# Nanobody design against a Bacteroidota DNA-deoxyinosine glycosylase

The target is a DNA-deoxyinosine glycosylase from Bacteroidota, possibly a single domain of the protein. The site is a helix and its neighbouring loops, where charged and nonpolar side chains sit close together.

Target sequence: MIEKHPFPPFVPKDCKILVIGSFPGKESTQAKREDDWFYGAKRNQFWKLLENVYNIELKTKDDKKNLFNKAKIGITDIIESCERKENSNSDSNLINKTYNSKLAEIIETNPIDKILFTSKGVKNEFCQHFKVPENVNLITLPSPSPIYRRMSFERKAEIYKIHFPKL

Starting nanobody (VHH): EVQLVESGGGLVQPGGSLRLSCTASGMISSANRMGWYRQAPGNQRELAATIFSNGRTYYADSVKGRFTISRDKNTVYLQMNSLKPEDTAVYYCHLRRLVSLLLPISYWGQGTQVTVSS

Computed backbone of the complex, before any changes:
């Protein structure tokens, strides 16, 4: 079964930092919730990590968008559509991928100087399918997925704090 | 192949003005991004101003209101007003040519020195 990405890229004016993930989990591609957004699965740590980094509450989609507007952070994924081998949320089970056709334009029409990848696999796949801009810093974040258990939440938050901009 | 020829740098007193120019030779499409980076001694090269392929302009906070970028065909200009000692740097013209949506190619000028000193 083909799954399509449910969220358009979010790119604030004069975006300087772009967060790039792979593809949302089944909860996001199959559930209809008004407040659903990137990393919206209840066990995903992404937004909780940012709450810790910035010492704020991020309860609604609007809270998240307001933070990203203020911080000049965009967010998108590299996959526009795909299928799931064995109906799994694991990125390694994604097949028959169609890649994000807007990504190059986003990078070319914004003053992006840093890209934050939400896993090593996403960064590697990005570099295979997109030409790496020479003056853009490419950073791998520890995965916010609950499956990535070898690093504590506190350690992930330390690394996120290093790479996410000050407000 | 694309080559960038810069001019207009020099020594100026605080409060003065300079106008940098950069002409791209070779085949240029309207989708190109052109702008200016600057690098002070001991610092990393930073984006000062750019015109994106869609025509929109961007200015770093440190220069906003004092610098104006403009473009005439294959030439980009940087009008620098109210210059401060902090603006002292080598200024590099930058062109990013998008051959396809997935293949950006960057070109850099040789750099031109701007020195703001009394």
């Amino acid at each position: 079964m083909i799954e399509k990405h449910p969220f358009p890229p979010f790119v604030p004016k004069d975006c300087k930092i772009l967060v790039i993930g792979s593809f949302p989990g089944k909860e996001s591609t199959q559930a209809k919730r008004e407040d659903d957004w990137f990393y919206g699965a209840k066990r995903n740590q992404f937004w909780k990590l940012l709450e810790n980094v910035y010492n704020i509450e991020l309860k609604t989609k609007d809270d998240k968008k307001n933070l990203f507007n203020k911080a000049k952070i965009g967010i998108t994924d590299i996959i526009e559509s795909c299928e799931r081998k064995e109906n799994s949320n694991s990125d390694s089970n994604l097949i028959n991928k169609t890649y994000n056709s807007k990504l190059a334009e986003i990078i070319e029409t914004n003053p992006i100087d840093k890209i934050l990848f939400t896993s090593k696999g996403v960064k590697n796949e990005f570099c295979q399918h997109f030409k790496v801009p020479e003056n853009v810093n490419l950073i791998t974040l520890p995965s916010p997925s609950p499956i990535y258990r070898r690093m504590s939440f506190e350690r992930k938050a330390e690394i996120y704090k290093i790479h996410f901009p000050k407000l | 192949e694309v080559q960038l020829v810069e001019s207009g740098g020099g020594l100026v007193q605080p409060g003065g003005s300079l106008r940098l120019s950069c002409t791209a030779s070779g085949m240029i499409s309207s989708a190109n991004r052109m702008g200016w980076y600057r690098q002070a001694p001991g610092n990393q090269r930073e984006l000062a101003a750019t015109i994106f392929s869609n025509g929109r302009t961007y200015y770093a906070d440190s220069v906003k209101g004092r610098f104006t970028i403009s473009r005439d065909k294959n030439t980009v200009y940087l009008q620098m007003n109210s210059l401060k000692p902090e603006d002292t740097a080598v200024y590099y013209c930058h062109l990013r040519r998008l051959v396809s949506l997935l293949l950006p190619i960057s070109y850099w000028g040789q750099g031109t020195q701007v020195t703001v000193s009394s």

At the start, the binder's CDR1 and CDR2 meet target T109 to P111, with CDR2 also reaching D14. CDR3 lies against target A104, E108 and the loop around K131. Numbering is sequential along each chain and follows no antibody scheme.

All structures and binding effects here are computed, not measured. Each variant makes one replacement in the parent sequence, meaning the best design so far, and is compared with it.

1. Following R to Y at position 33, the complex is predicted to be far less stable. This CDR1 arginine hydrogen bonds to the backbone of target N110, while the tyrosine variant has no reliable placement on the target. A rigid ring may fit poorly at the end of the helix.

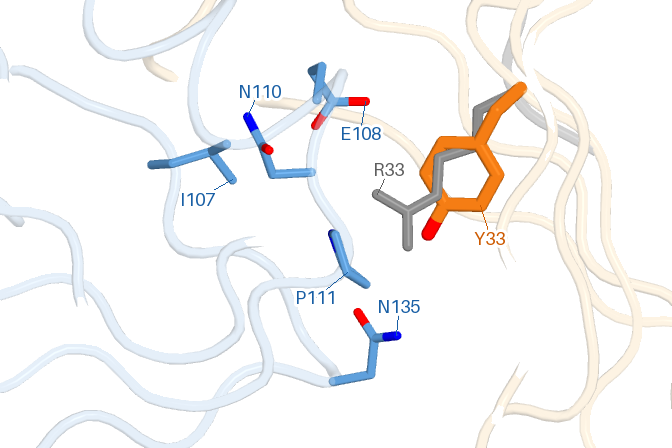
R to Y at position 33, overlaid on the parent's pose near target E108, N110 and P111, with the old side chain gray, the new one orange and target residues blue. In every panel, a dashed line is a polar contact in that particular model; the text counts only contacts that most of the models share.

2. At first pass, F to N at position 52 seems to hurt predicted binding badly. The CDR2 phenylalanine rests on target T109, N110 and P111. No convincing complex emerges with asparagine, which is probably too small and polar to cover that surface.

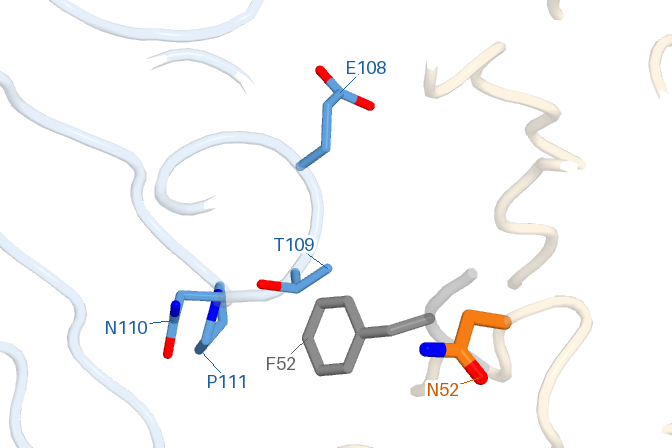
F to N at position 52, overlaid on the parent's pose near target T109, N110 and P111.

3. For N to S at position 54, predicted affinity declines sharply. N54 in CDR2 lies against target T109, and with serine the binding mode becomes uncertain. Shorter reach may matter, but this contact hardly explains so large a drop.

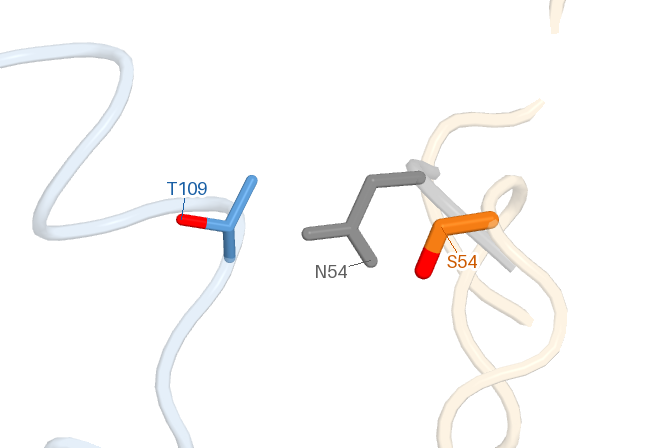
N to S at position 54, beside target T109.

4. The variant with L to R at position 103 is expected to bind far less avidly than the parent sequence. This CDR3 leucine only grazes target K131, and the variant cannot be placed with confidence. Repulsion between the new arginine and that lysine is one possible cause.

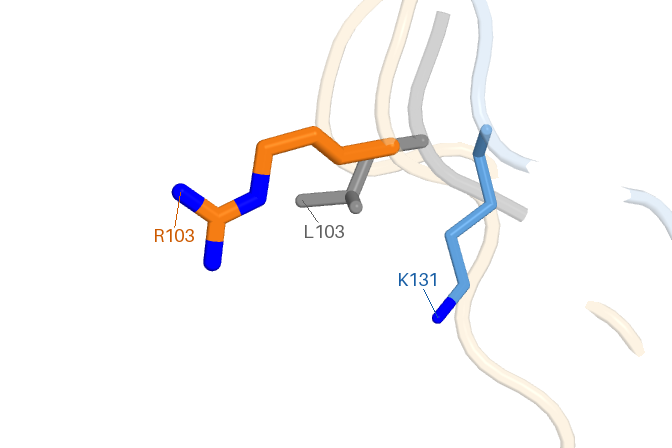
L to R at position 103, beside target K131.

5. The variant with L to G at position 102 is predicted to be a much weaker binder. L102 in CDR3 merely brushes target H129, F130 and K131, yet glycine leaves no dependable complex. Removing the side chain may leave the loop too flexible.

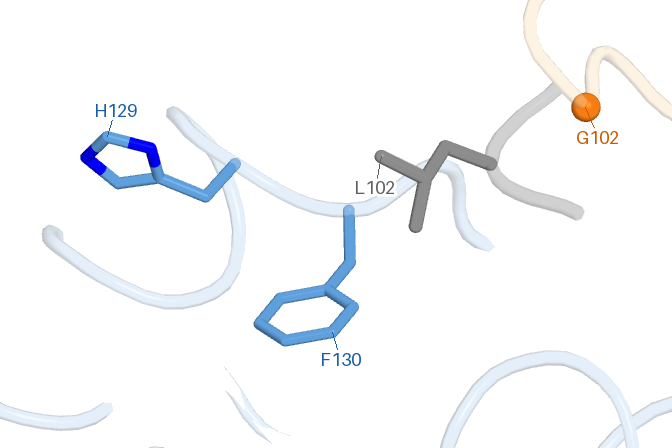
L to G at position 102, near target H129 and F130.

6. Following S to T at position 106, the modelled complex is much less stable. S106 in CDR3 sits against target E134, while the variant's position on the target is unresolved. Threonine's extra methyl group may crowd this spot.

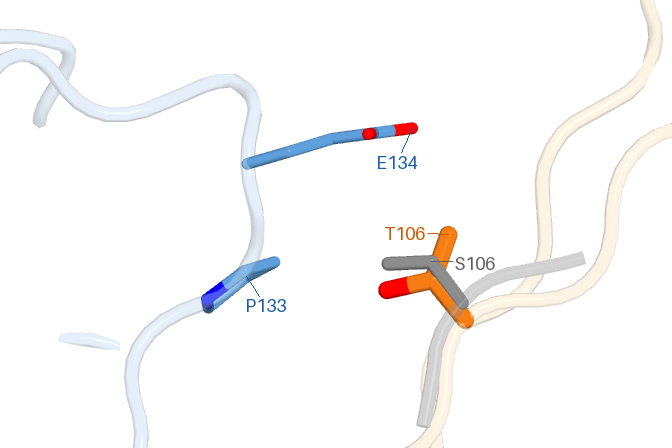
S to T at position 106, near target P133 and E134.

7. At first pass, P to L at position 104 seems to help predicted binding greatly. The CDR3 proline rests only on target K131. Leucine packs against target I107, E108, V132 and P133, and its backbone hydrogen bonds to that of K131. Proline has no backbone NH to donate, so the gain plausibly combines backbone pairing with nonpolar burial. Binder S106 also reaches target P133, while binder L98 leaves target E108 and binder W108 loses its hydrogen bond to target E134. This variant becomes the parent sequence.

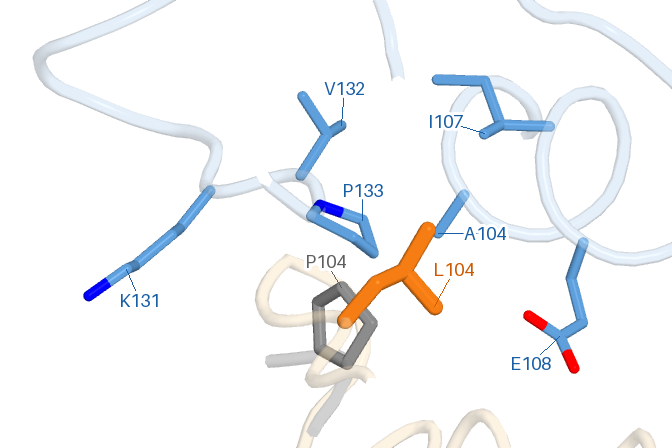
P to L at position 104, among target I107, E108, K131, V132 and P133.

8. For L to R at position 102, predicted affinity improves. In the new parent, L102 already lies against target H129 and F130 and pairs with the K131 backbone. Arginine keeps all this and extends to target Y99, while binder L98 gains contact with target A104. A long side chain with a flat, cationic tip probably suits this aromatic patch. The replacement is carried forward.

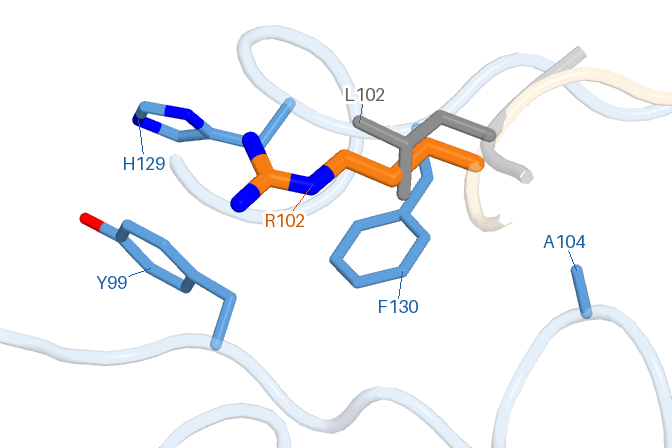
L to R at position 102, near target Y99, H129 and F130.

9. The variant with F to Y at position 52 is expected to bind far less avidly than the parent sequence. Tyrosine still meets target T109 and N110 but loses P111. Together with the asparagine result, this suggests that the patch favors a wholly nonpolar ring.

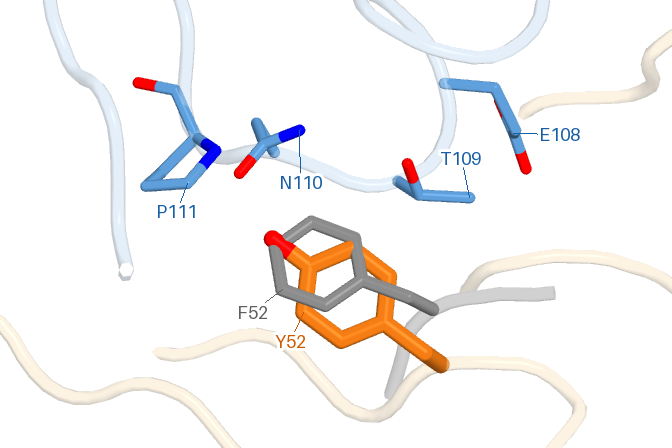
F to Y at position 52, near target T109, N110 and P111.

10. The variant with S to D at position 53 is predicted to be a weaker binder. The CDR2 serine touches target E108, whereas aspartate makes no lasting contact. Repulsion between the carboxylates is a likely reason.

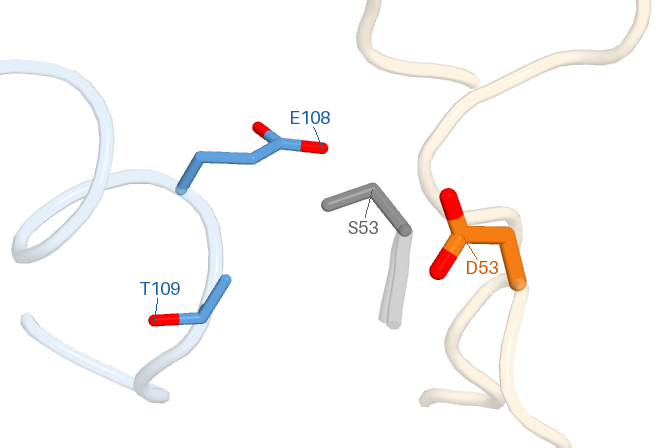
S to D at position 53, near target E108 and T109.

11. Following R to K at position 33, the computed complex is far less stable. In this parent, R33 hydrogen bonds to the backbones of target I107, E108 and N110. It also packs against E108 and bonds to it through its own backbone. Lysine gives no trustworthy binding mode, suggesting that positive charge alone cannot stand in for arginine's hydrogen-bond geometry.

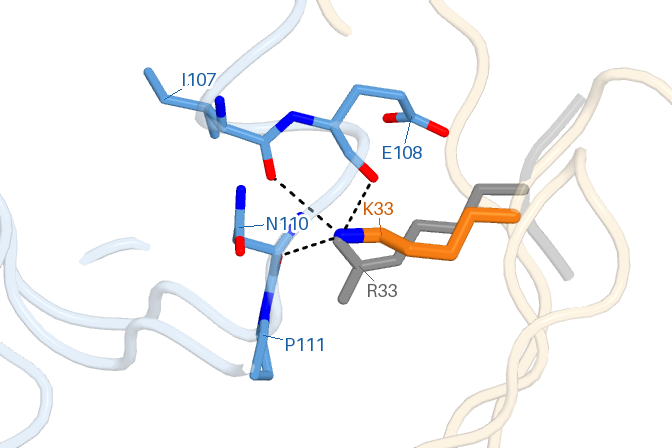
R to K at position 33, near target I107, E108 and N110.

12. At first pass, R to S at position 56 seems to hurt predicted binding. The CDR2 arginine forms a salt bridge with target D14 and a hydrogen bond to the T109 backbone. Serine offers only a hydrogen bond to D14, probably a poor substitute for the charge pair. Contacts of binder L104 with target V132 and binder W108 with target N135 also disappear.

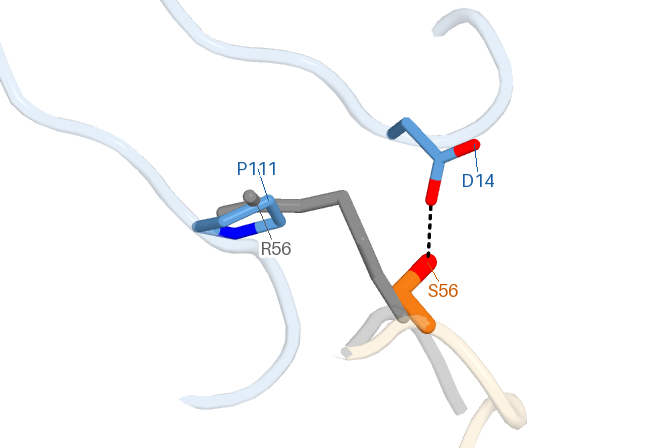
R to S at position 56, with the parent overlaid on the variant's pose near target D14 and P111.

13. For R to I at position 102, predicted affinity declines. Isoleucine retains target F130 and the backbone bond with K131 but gives up Y99 and H129, presumably for lack of reach. Binder L98 also leaves target A104, although binder R96 gains a hydrogen bond to the target I107 backbone.

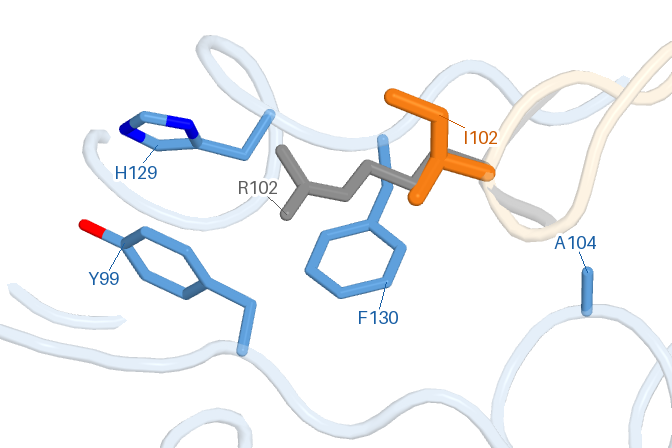
R to I at position 102, near target Y99, H129 and F130.

14. The variant with L to R at position 104 is expected to bind far less avidly than the parent sequence. Leucine nestles among target I107, E108, V132 and P133, while arginine yields no credible complex. This largely nonpolar hollow probably tolerates a long, charged side chain poorly, even with E108 nearby.

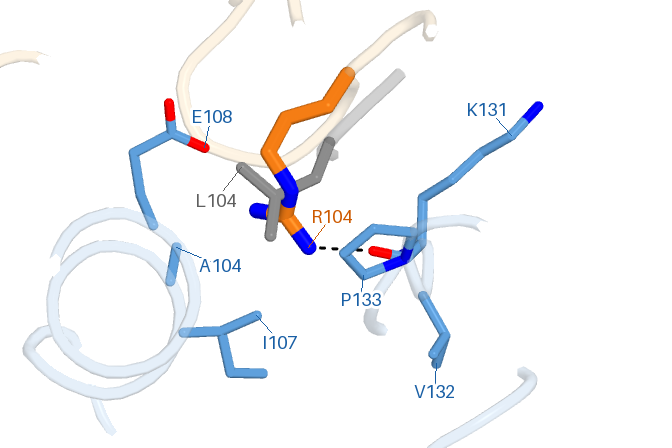
L to R at position 104, among target I107, E108, V132 and P133.

15. The variant with L to G at position 104 is predicted to be a much weaker binder. Glycine keeps neither leucine's packing nor its backbone bond with target K131. Other contacts rearrange: binder L103 meets target A104 and P133, and binder R96 forms a salt bridge with target E108. Binder R33, L98 and R102 lose their packing against target E108, A104 and Y99, respectively. Glycine also has a backbone NH, so the pairing seems to need a side chain to hold it in place.

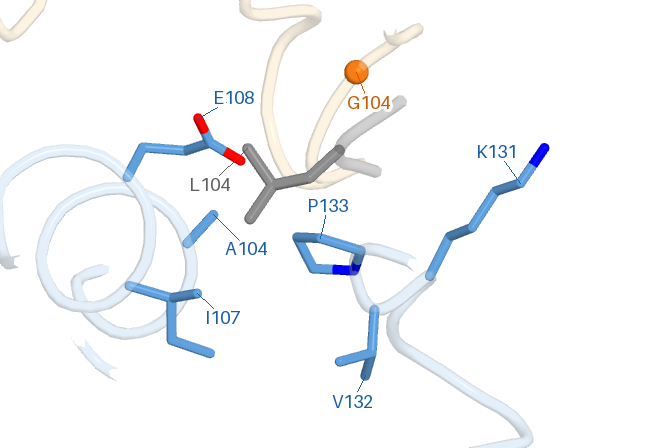
L to G at position 104, among target I107, E108, K131, V132 and P133.

16. Following R to S at position 33, the complex is predicted to be more stable. Arginine's bonds to the target backbone go, but serine keeps its own backbone bond to target E108 and adds a side-chain bond to it. Binder S53 now hydrogen bonds to E108 through both backbone and side chain, and binder R96 bonds to the target I107 backbone, though binder L104 loses target V132. A small hydroxyl residue may let CDR1 and CDR2 close around E108 in a way that bulkier tyrosine and lysine cannot. The replacement joins the parent sequence.

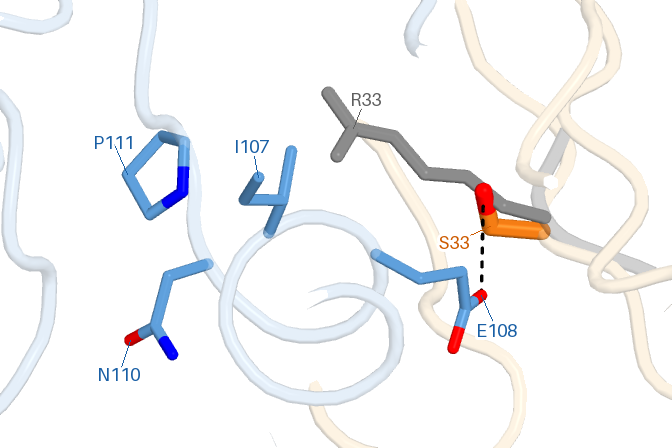
R to S at position 33, near target I107, E108 and N110.

17. At first pass, Y to V at position 58 seems to hurt predicted binding. Either residue at this CDR2 position touches target D14 and P111. In the binder's framework, however, Y37 loses its hydrogen bond to target N135 and L47 comes away from target P111. The larger ring may help set the angle at which the framework meets the target.

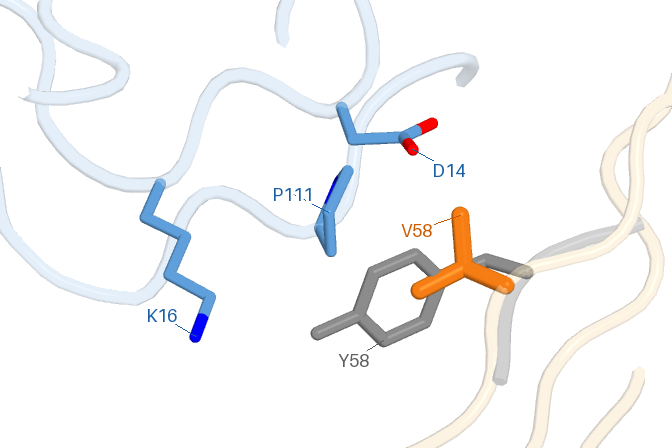
Y to V at position 58, near target D14, K16 and P111.

The best design overall combines P to L at position 104, L to R at position 102 and R to S at position 33. It is predicted to bind far better than the starting nanobody, and its interface is modelled with confidence.

Final sequence: EVQLVESGGGLVQPGGSLRLSCTASGMISSANSMGWYRQAPGNQRELAATIFSNGRTYYADSVKGRFTISRDKNTVYLQMNSLKPEDTAVYYCHLRRLVSLRLLISYWGQGTQVTVSS

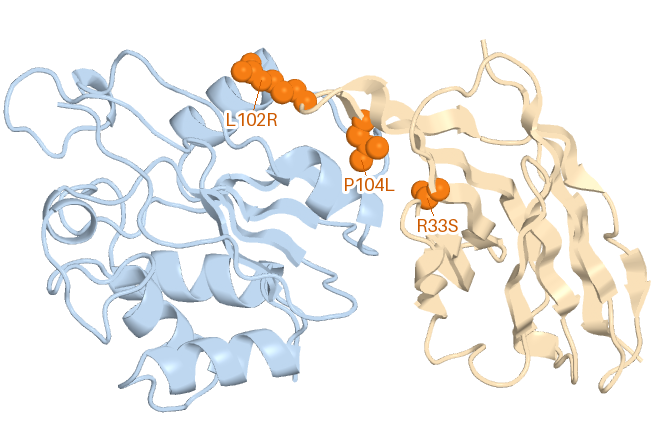
The final complex, with the target pale blue, the binder pale orange and side chains that differ from the start as orange spheres.

Against this target, the predictions favor a CDR3 that pairs with the backbone of target K131 and is anchored by its side chains. Binder position 104 does best with nonpolar leucine between target I107 and P133, and position 102 with arginine reaching target Y99, H129 and F130. Around target E108, they favor small hydrogen-bonding residues, namely serine at binder positions 33 and 53. Elsewhere in CDR2, they favor F52 over target T109 to P111, a positive R56 opposite target D14, and an aromatic Y58.

The predictions disfavor proline, glycine or arginine at binder position 104, glycine or isoleucine at 102, polar groups at 52, an acid at 53, and tyrosine or lysine at 33. Binder N54, L103 and S106 are worth retaining, though each is tested only in the starting design. Chemical similarity is a poor guide here, since phenylalanine to tyrosine, arginine to lysine and serine to threonine all bring large predicted losses.